# Designing a nanobody against a Mycenaceae acyl-CoA-binding protein

The target is an acyl-CoA-binding protein from the fungal family Mycenaceae.

Target sequence: MAKEKFEAATEIAKNLPRHASLKRSGDDALYLYGYYMQATAGDNNTPRPGASLKAKWDAWNSAKGTPKEKACTMYVERVVKILTAAGDPESKRYLAQIEAAK

Starting nanobody: EVQLLESGGGLVQPGGSLRLSCAASGRTSSIAETGWFRQAPGKGREFVATIPWLFDLTYYGDSVKGRFTISRDNSKNTAYLQMNSLRAEDTAVYYCAAAATVSLDTDSEKVYTYWGQGTQVTVSS

In silico complex, binder last:
């Protein structure tokens, strides 16, 4: 259930940059990255890197301790929040795809 | 299997601009990240820029930050590197690379599975 919705949301996220009426903030991008890494790789046990990667590392590290199944849910809920805020017909179709995933 | 094809290299004067393209074909749905690296004669490969396909989290090497912009067009499976204010030090073979997994260390060539053949950029007066 959570895994199937996570996979649907991940595929939809690939299309979001093309979506002309939807502009994700840097905070959304980092949140999605962090929970994606938590869901797929688990806890961040790596040393904090230099300047160019700090934001990604911090985003992943802030999800530390979240079980992988819950990390999938966190990711999906944020994609849903982004699409709901956009509210246009394409976003509504994406929302239906996520909801229909089993 | 993913194939990457670079284009747009050439000879340009200092201060000039070039736009490189990296067209992906094959199993393009498996691409998680596209990056650009460069190698000047006698030097190791240097990270230039990276763009994930899932997130709007672009990163640039310190030597190009502010002058180069990486972008992508998912409908064409193509990434671009806009290179402005070019300098002699930018002379190199530029390689497009693609990673199959989302990872942290996307400024490291180790995370990239697929590589193009490279395109020469020469900046000379």
């Amino acid at each position: 259930m959570a895994k199937e919705k996570f996979e649907a949301a991940t595929e939809i996220a690939k299309n979001l940059p093309r979506h002309a009426s939807l502009k994700r903030s840097g905070d959304d991008a980092l949140y999605l990255y962090g929970y994606y890494m938590q869901a797929t790789a688990g806890d961040n046990n790596t040393p904090r890197p230099g300047a160019s990667l700090k934001a990604k590392w911090d985003a992943w590290n802030s999800a530390k301790g979240t079980p992988k199944e819950k990390a999938c849910t966190m990711y999906v809920e944020r994609v849903v929040k982004i699409l709901t805020a956009a509210g246009d017909p394409e976003s509504k179709r994406y929302l239906a795809q996520i909801e229909a995933a089993k | 299997e993913v194939q990457l094809l670079e284009s747009g290299g050439g000879l340009v004067q200092p201060g000039g601009s070039l736009r490189l393209s990296c067209a992906a074909s094959g199993r393009t749905s498996s691409i998680a990240e596209t990056g650009w690296f460069r190698q000047a004669p006698g030097k190791g490969r240097e990270f230039v820029a990276t763009i994930p396909w899932l997130f709007d989290l672009t990163y640039y090497g310190d030597s190009v930050k502010g002058r180069f912009t990486i972008s992508r067009d998912n409908s064409k499976n193509t990434a671009y590197l806009q290179m402005n204010s070019l300098r002699a030090e930018d002379t190199a073979v530029y390689y497009c690379a693609a990673a199959a997994t989302v990872s942290l260390d996307t400024d490291s060539e180790k995370v990239y599975t697929y590589w193009g053949q490279g395109t020469q950029v020469t900046v000379s007066s």

The site is largely helical. At the start, the binder's CDR2 lies against target residues including K14, A29, L32, Y33 and Y36, while CDR3 meets target Y33, Y36, M37, L53, K56 and W57. Numbering is sequential along each chain and follows no antibody scheme. All structures and outcomes here are computed, not measured.

## Round 1

F55->I with D56->M is predicted to be severely damaging, so the starting design remains the reference, the best design so far. Binder F55 rests against target L32, Y33 and Y36, whereas binder D56 only grazes the surface. The variant cannot be placed reliably, perhaps because it lacks the aromatic ring.

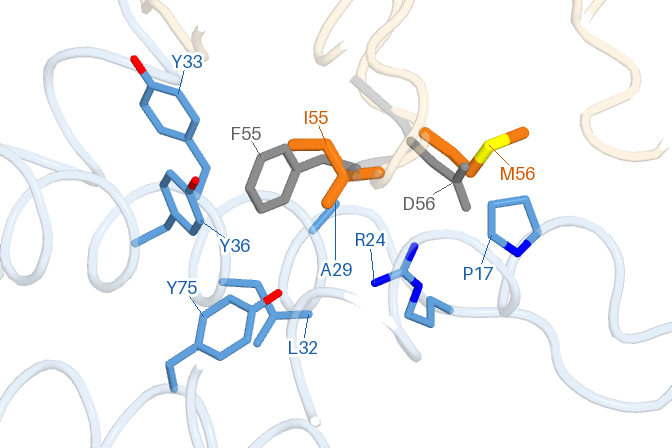
F55->I and D56->M overlaid on the earlier pose near target R24, L32, Y33 and Y36, with old side chains gray, new ones orange and target residues blue. Only one of the repeated predictions is pictured each time, with dashes for its possible hydrogen bonds; the description keeps to bonds found in a majority of the models.

## Round 2

Together, L54->V, F55->L and Y59->N are predicted to be strongly deleterious and are dropped. All three shrink packing side chains: binder L54 meets target T10, K14 and Y36, and binder Y59 meets target S52 and K56. No dependable binding mode emerges, plausibly because too much nonpolar surface is removed.

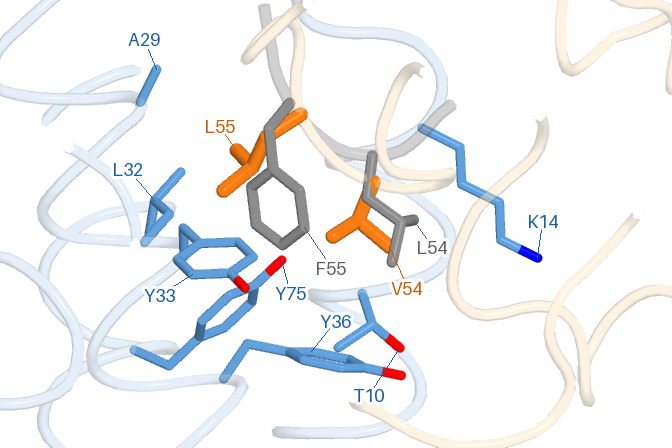
F55->L and L54->V beside target T10, K14, L32, Y33 and Y36.

## Round 3

W53->Y with Y59->H is predicted to be neutral, leaving the reference unchanged. Either ring at binder position 53 only brushes target A13 and K14. Binder H59 still packs against target K56, adds target L53 and hydrogen-bonds to the target S52 backbone, apparently an even trade for tyrosine's contacts.

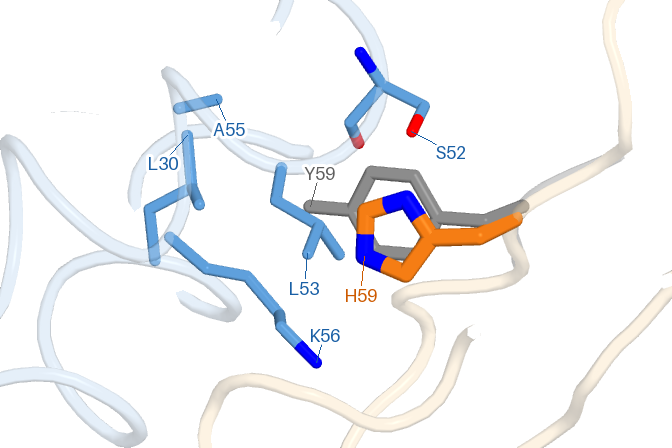
Y59->H beside target S52, L53 and K56.

## Round 4

The pair D56->Y and V102->L is predicted to be damaging and is not kept. Binder position 56 stays peripheral. Binder L102 retains target Y33 and Y36 but loses M37, and target K56 loses its packing with binder L57 and its backbone hydrogen bond from binder L104. The longer leucine may nudge CDR3 out of place.

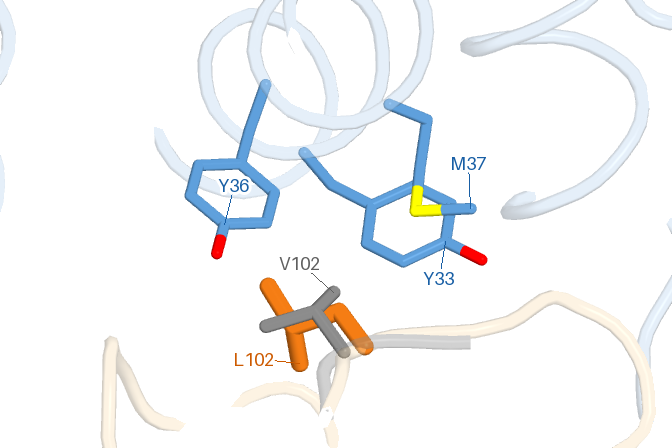
V102->L against target Y33, Y36 and M37.

## Round 5

F55->L with L104->H is predicted to be highly deleterious, and the reference stands. Besides removing the ring at binder position 55, this puts a polar group where leucine lies against target K56 and W57. Either change could explain why the variant finds no convincing pose.

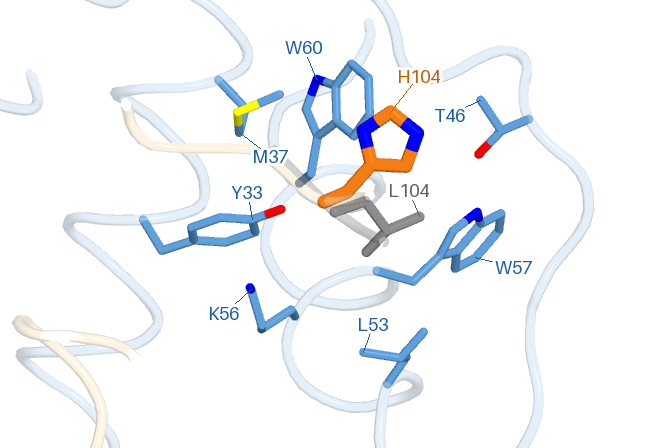
L104->H near target Y33, K56, W57 and W60.

## Round 6

The mutations S103->T and T106->S are predicted to be deleterious together and are discarded. Binder position 106 keeps its hydrogen bond to target K56. The backbone hydrogen bond of binder position 103 moves from target Y33 to K56, which loses contact with binder L57. The added branch at 103 may disturb the loop.

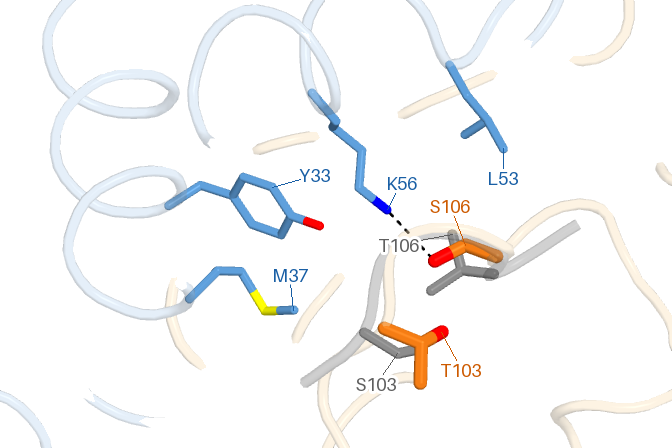
S103->T and T106->S near target Y33 and K56.

## Round 7

F55->M with T106->V is predicted to be severely damaging and is rejected. The variant has no reliable placement. Methionine lacks the flat face that binder F55 offers target L32, Y33 and Y36, and valine lacks threonine's hydroxyl for bonding to target K56, so both may contribute.

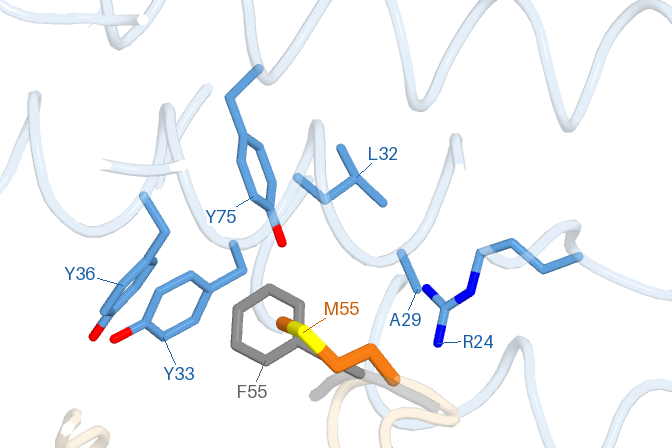
F55->M among target L32, Y33 and Y36.

## Round 8

Y59->I with D107->I is predicted to be advantageous, and this variant becomes the reference. Binder I107 packs against target L53, as aspartate does, and binder D105 joins it. Binder I59 makes only light contacts, and binder L57 loses target K56. A nonpolar partner for the target's leucine may outweigh these losses.

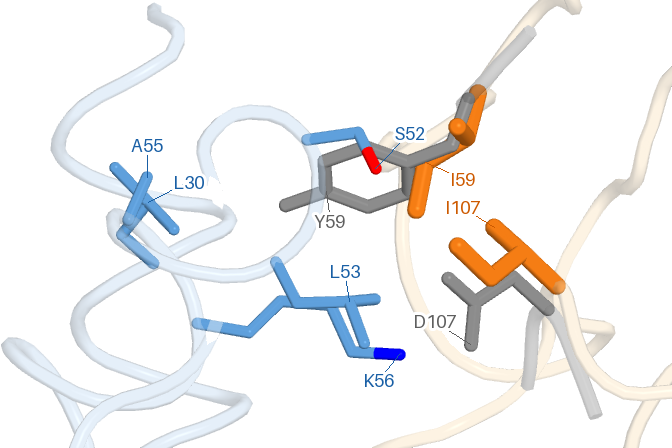
Y59->I and D107->I around target S52, L53 and K56.

## Round 9

In combination, A32->I, P52->L and T106->S are predicted to be beneficial, and all three enter the reference. Two binder positions without steady contacts now reach the target: I32 leans on target K14, and L52 grazes target Y33. Binder S106 preserves the hydrogen bond to target K56.

Binder F55 and L57 gain packing with target A29 and K56 respectively, while binder S103 loses its backbone bond to target Y33. Broader packing is a likely explanation.

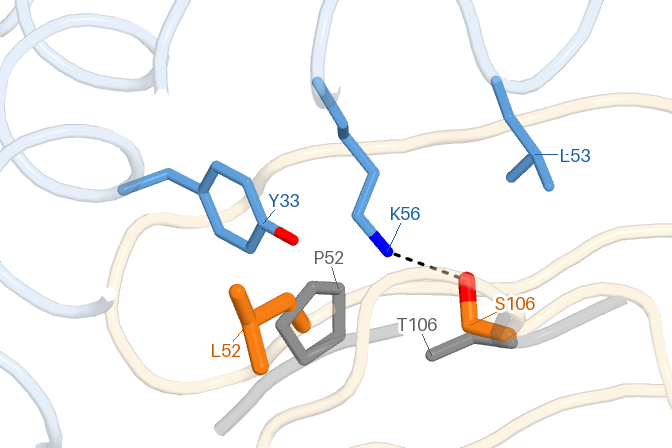
T106->S and P52->L near target Y33, L53 and K56.

## Round 10

L57->K with L104->Y is predicted to be strongly deleterious and is dropped. Binder L57 spans target A29, L30, Y33 and K56, but lysine keeps only A29. The pose shifts, and binder Y104 leaves target K56 and W57 to skim K68. Added charge and bulk seem to suit these leucine sites poorly.

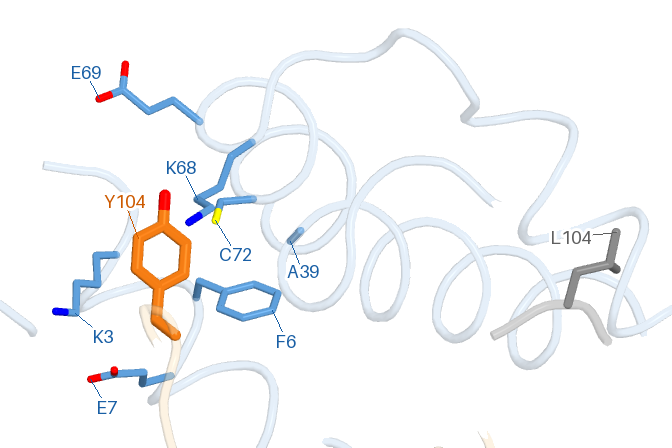
L104->Y near target F6, K68 and E69, with the old binder overlaid on the new pose.

## Round 11

Combining D56->Y with S103->E is predicted to be damaging, so the reference holds. In it, binder D56 forms a salt bridge with target R24, which uncharged tyrosine cannot replace. Binder position 103 keeps its backbone bond to target K56, but binder S29 and I32 both lose their hold on target K14.

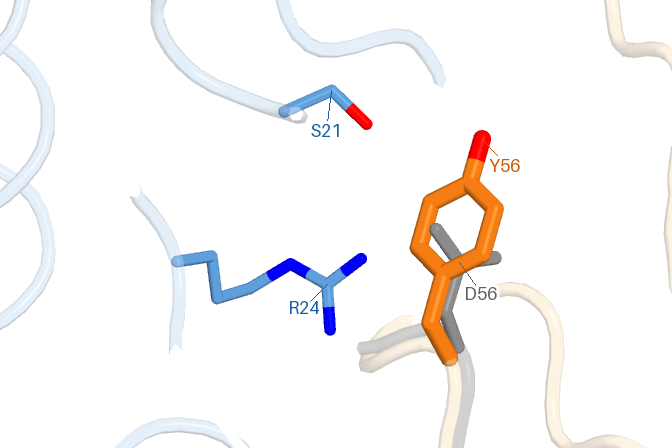
D56->Y beside target S21 and R24.

## Round 12

I31->A, I32->G and D105->M are jointly predicted to be severely damaging and are not kept. Binder M105 still meets target L53, and binder position 31 remains marginal. Target K14, however, loses packing from binder I32 and hydrogen bonds from binder S29 and R72, suggesting that trimming CDR1 loosens this edge.

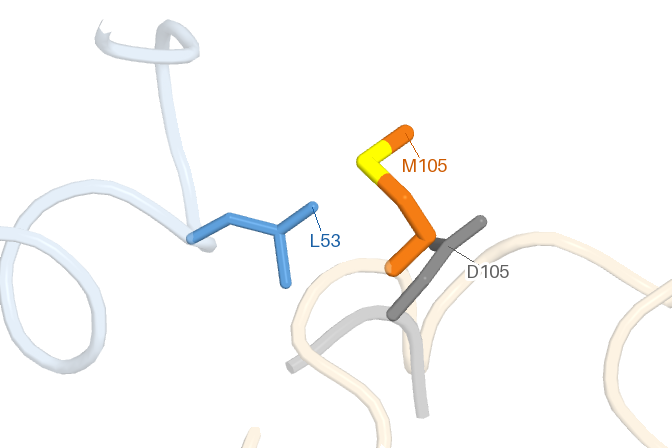
D105->M beside target L53.

## Round 13

W53->F with F55->Y is predicted to be advantageous and gives the new reference. Where tryptophan only brushes target K14, binder F53 packs against it and forms a backbone-to-backbone hydrogen bond. Binder Y55 keeps target A29 and L32, adds L16, R24, D28 and I82, and hydrogen-bonds to the target A20 backbone. Its hydroxyl plausibly secures the ring in this pocket, though binder L54 loses target T10.

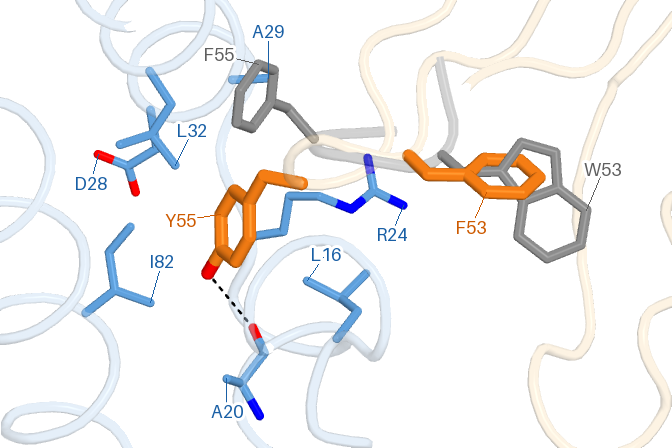
F55->Y and W53->F, with target L16, A20, R24, D28, L32 and I82.

## Round 14

The pair F53->H and I107->F is predicted to be highly deleterious and is discarded. Binder F107 meets target S52 and L53 just as isoleucine does. Binder H53 gives up the packing and backbone bond with target K14, and binder L104 loses its bond to target K56. A more polar ring at 53 or extra bulk at 107 could be responsible.

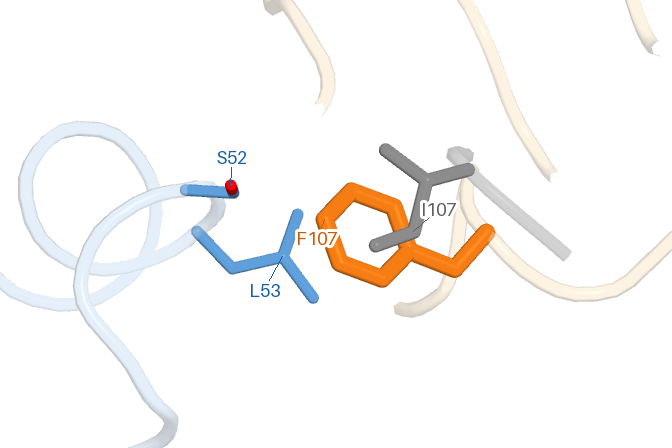
I107->F against target S52 and L53.

## Round 15

F53->E, L54->H and Y55->N together are predicted to be severely damaging, and the reference is retained. Polar side chains replace three neighbours that cover target K14, Y36 and the pocket around L16 and L32. No trustworthy pose remains, consistent with a need for hydrophobic packing here.

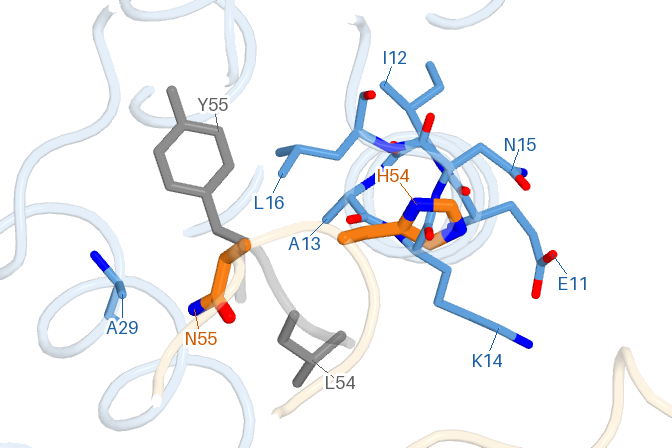
Y55->N and L54->H overlaid on the earlier pose near target K14, L16 and A29.

## Round 16

F53->Y, Y55->F and I59->Y are predicted to be deleterious as a set and are not adopted. Binder Y53 still packs against target K14 but lacks the backbone bond. Binder F55 loses target R24, D28 and the hydrogen bond to A20, and binder Y59 loses target K56. This supports a role for the hydroxyl at 55 without isolating it.

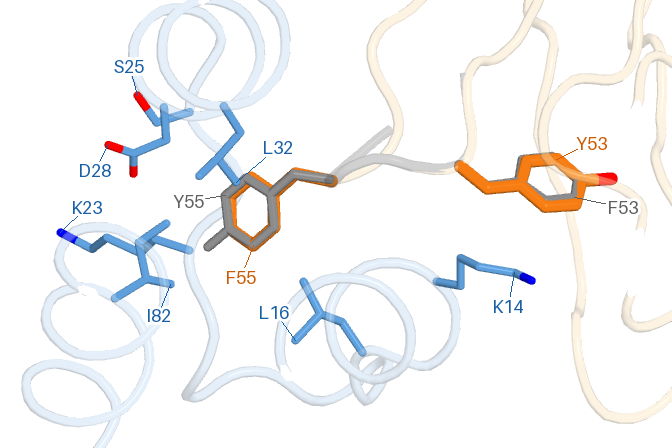
Y55->F and F53->Y near target K14, L16, D28, L32 and I82.

## The final design

The best design comes from round 13 and carries A32->I, P52->L, W53->F, F55->Y, Y59->I, T106->S and D107->I. It is predicted to be far better than the start, with a confidently modelled interface.

Final nanobody: EVQLLESGGGLVQPGGSLRLSCAASGRTSSIIETGWFRQAPGKGREFVATILFLYDLTIYGDSVKGRFTISRDNSKNTAYLQMNSLRAEDTAVYYCAAAATVSLDSISEKVYTYWGQGTQVTVSS

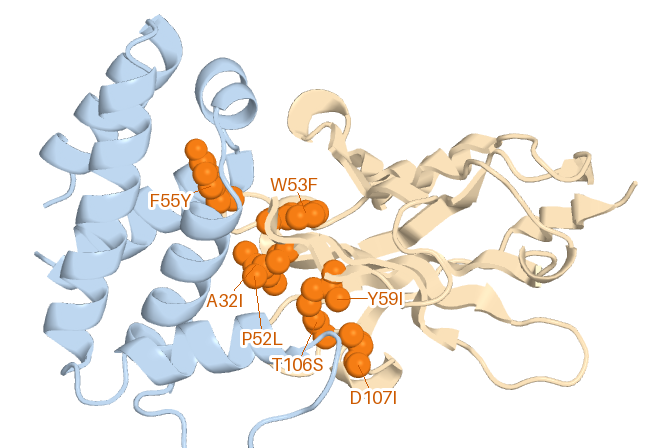
The final complex, with the target pale blue, the binder pale orange and side chains that differ from the start as orange spheres.

## What the target wants

Every round combines mutations, so preferences at single positions are inferences. In CDR2, the predictions favor an aromatic ring at binder position 55, especially tyrosine, which packs among target L16, L32 and I82 while bonding to the backbone of A20. They also favor phenylalanine at binder position 53 against target K14, leucines at 54 and 57, and aspartate at 56 beside target R24. Binder S29, I32 and R72 further hold target K14.

In CDR3, they favor aliphatic side chains: binder V102 on target Y33, Y36 and M37, binder L104 on target K56, W57 and W60, and binder I107 on target L53. A small hydroxyl side chain at binder position 106 joins the backbones of 103 and 104 in bonding to target K56. Binder position 59 appears more permissive.

On the binder, the predictions argue against nonaromatic residues at 55, charged or strongly polar replacements at 53, 54 and 57, bulkier residues at 102 and 104, and stripping side chains from CDR1.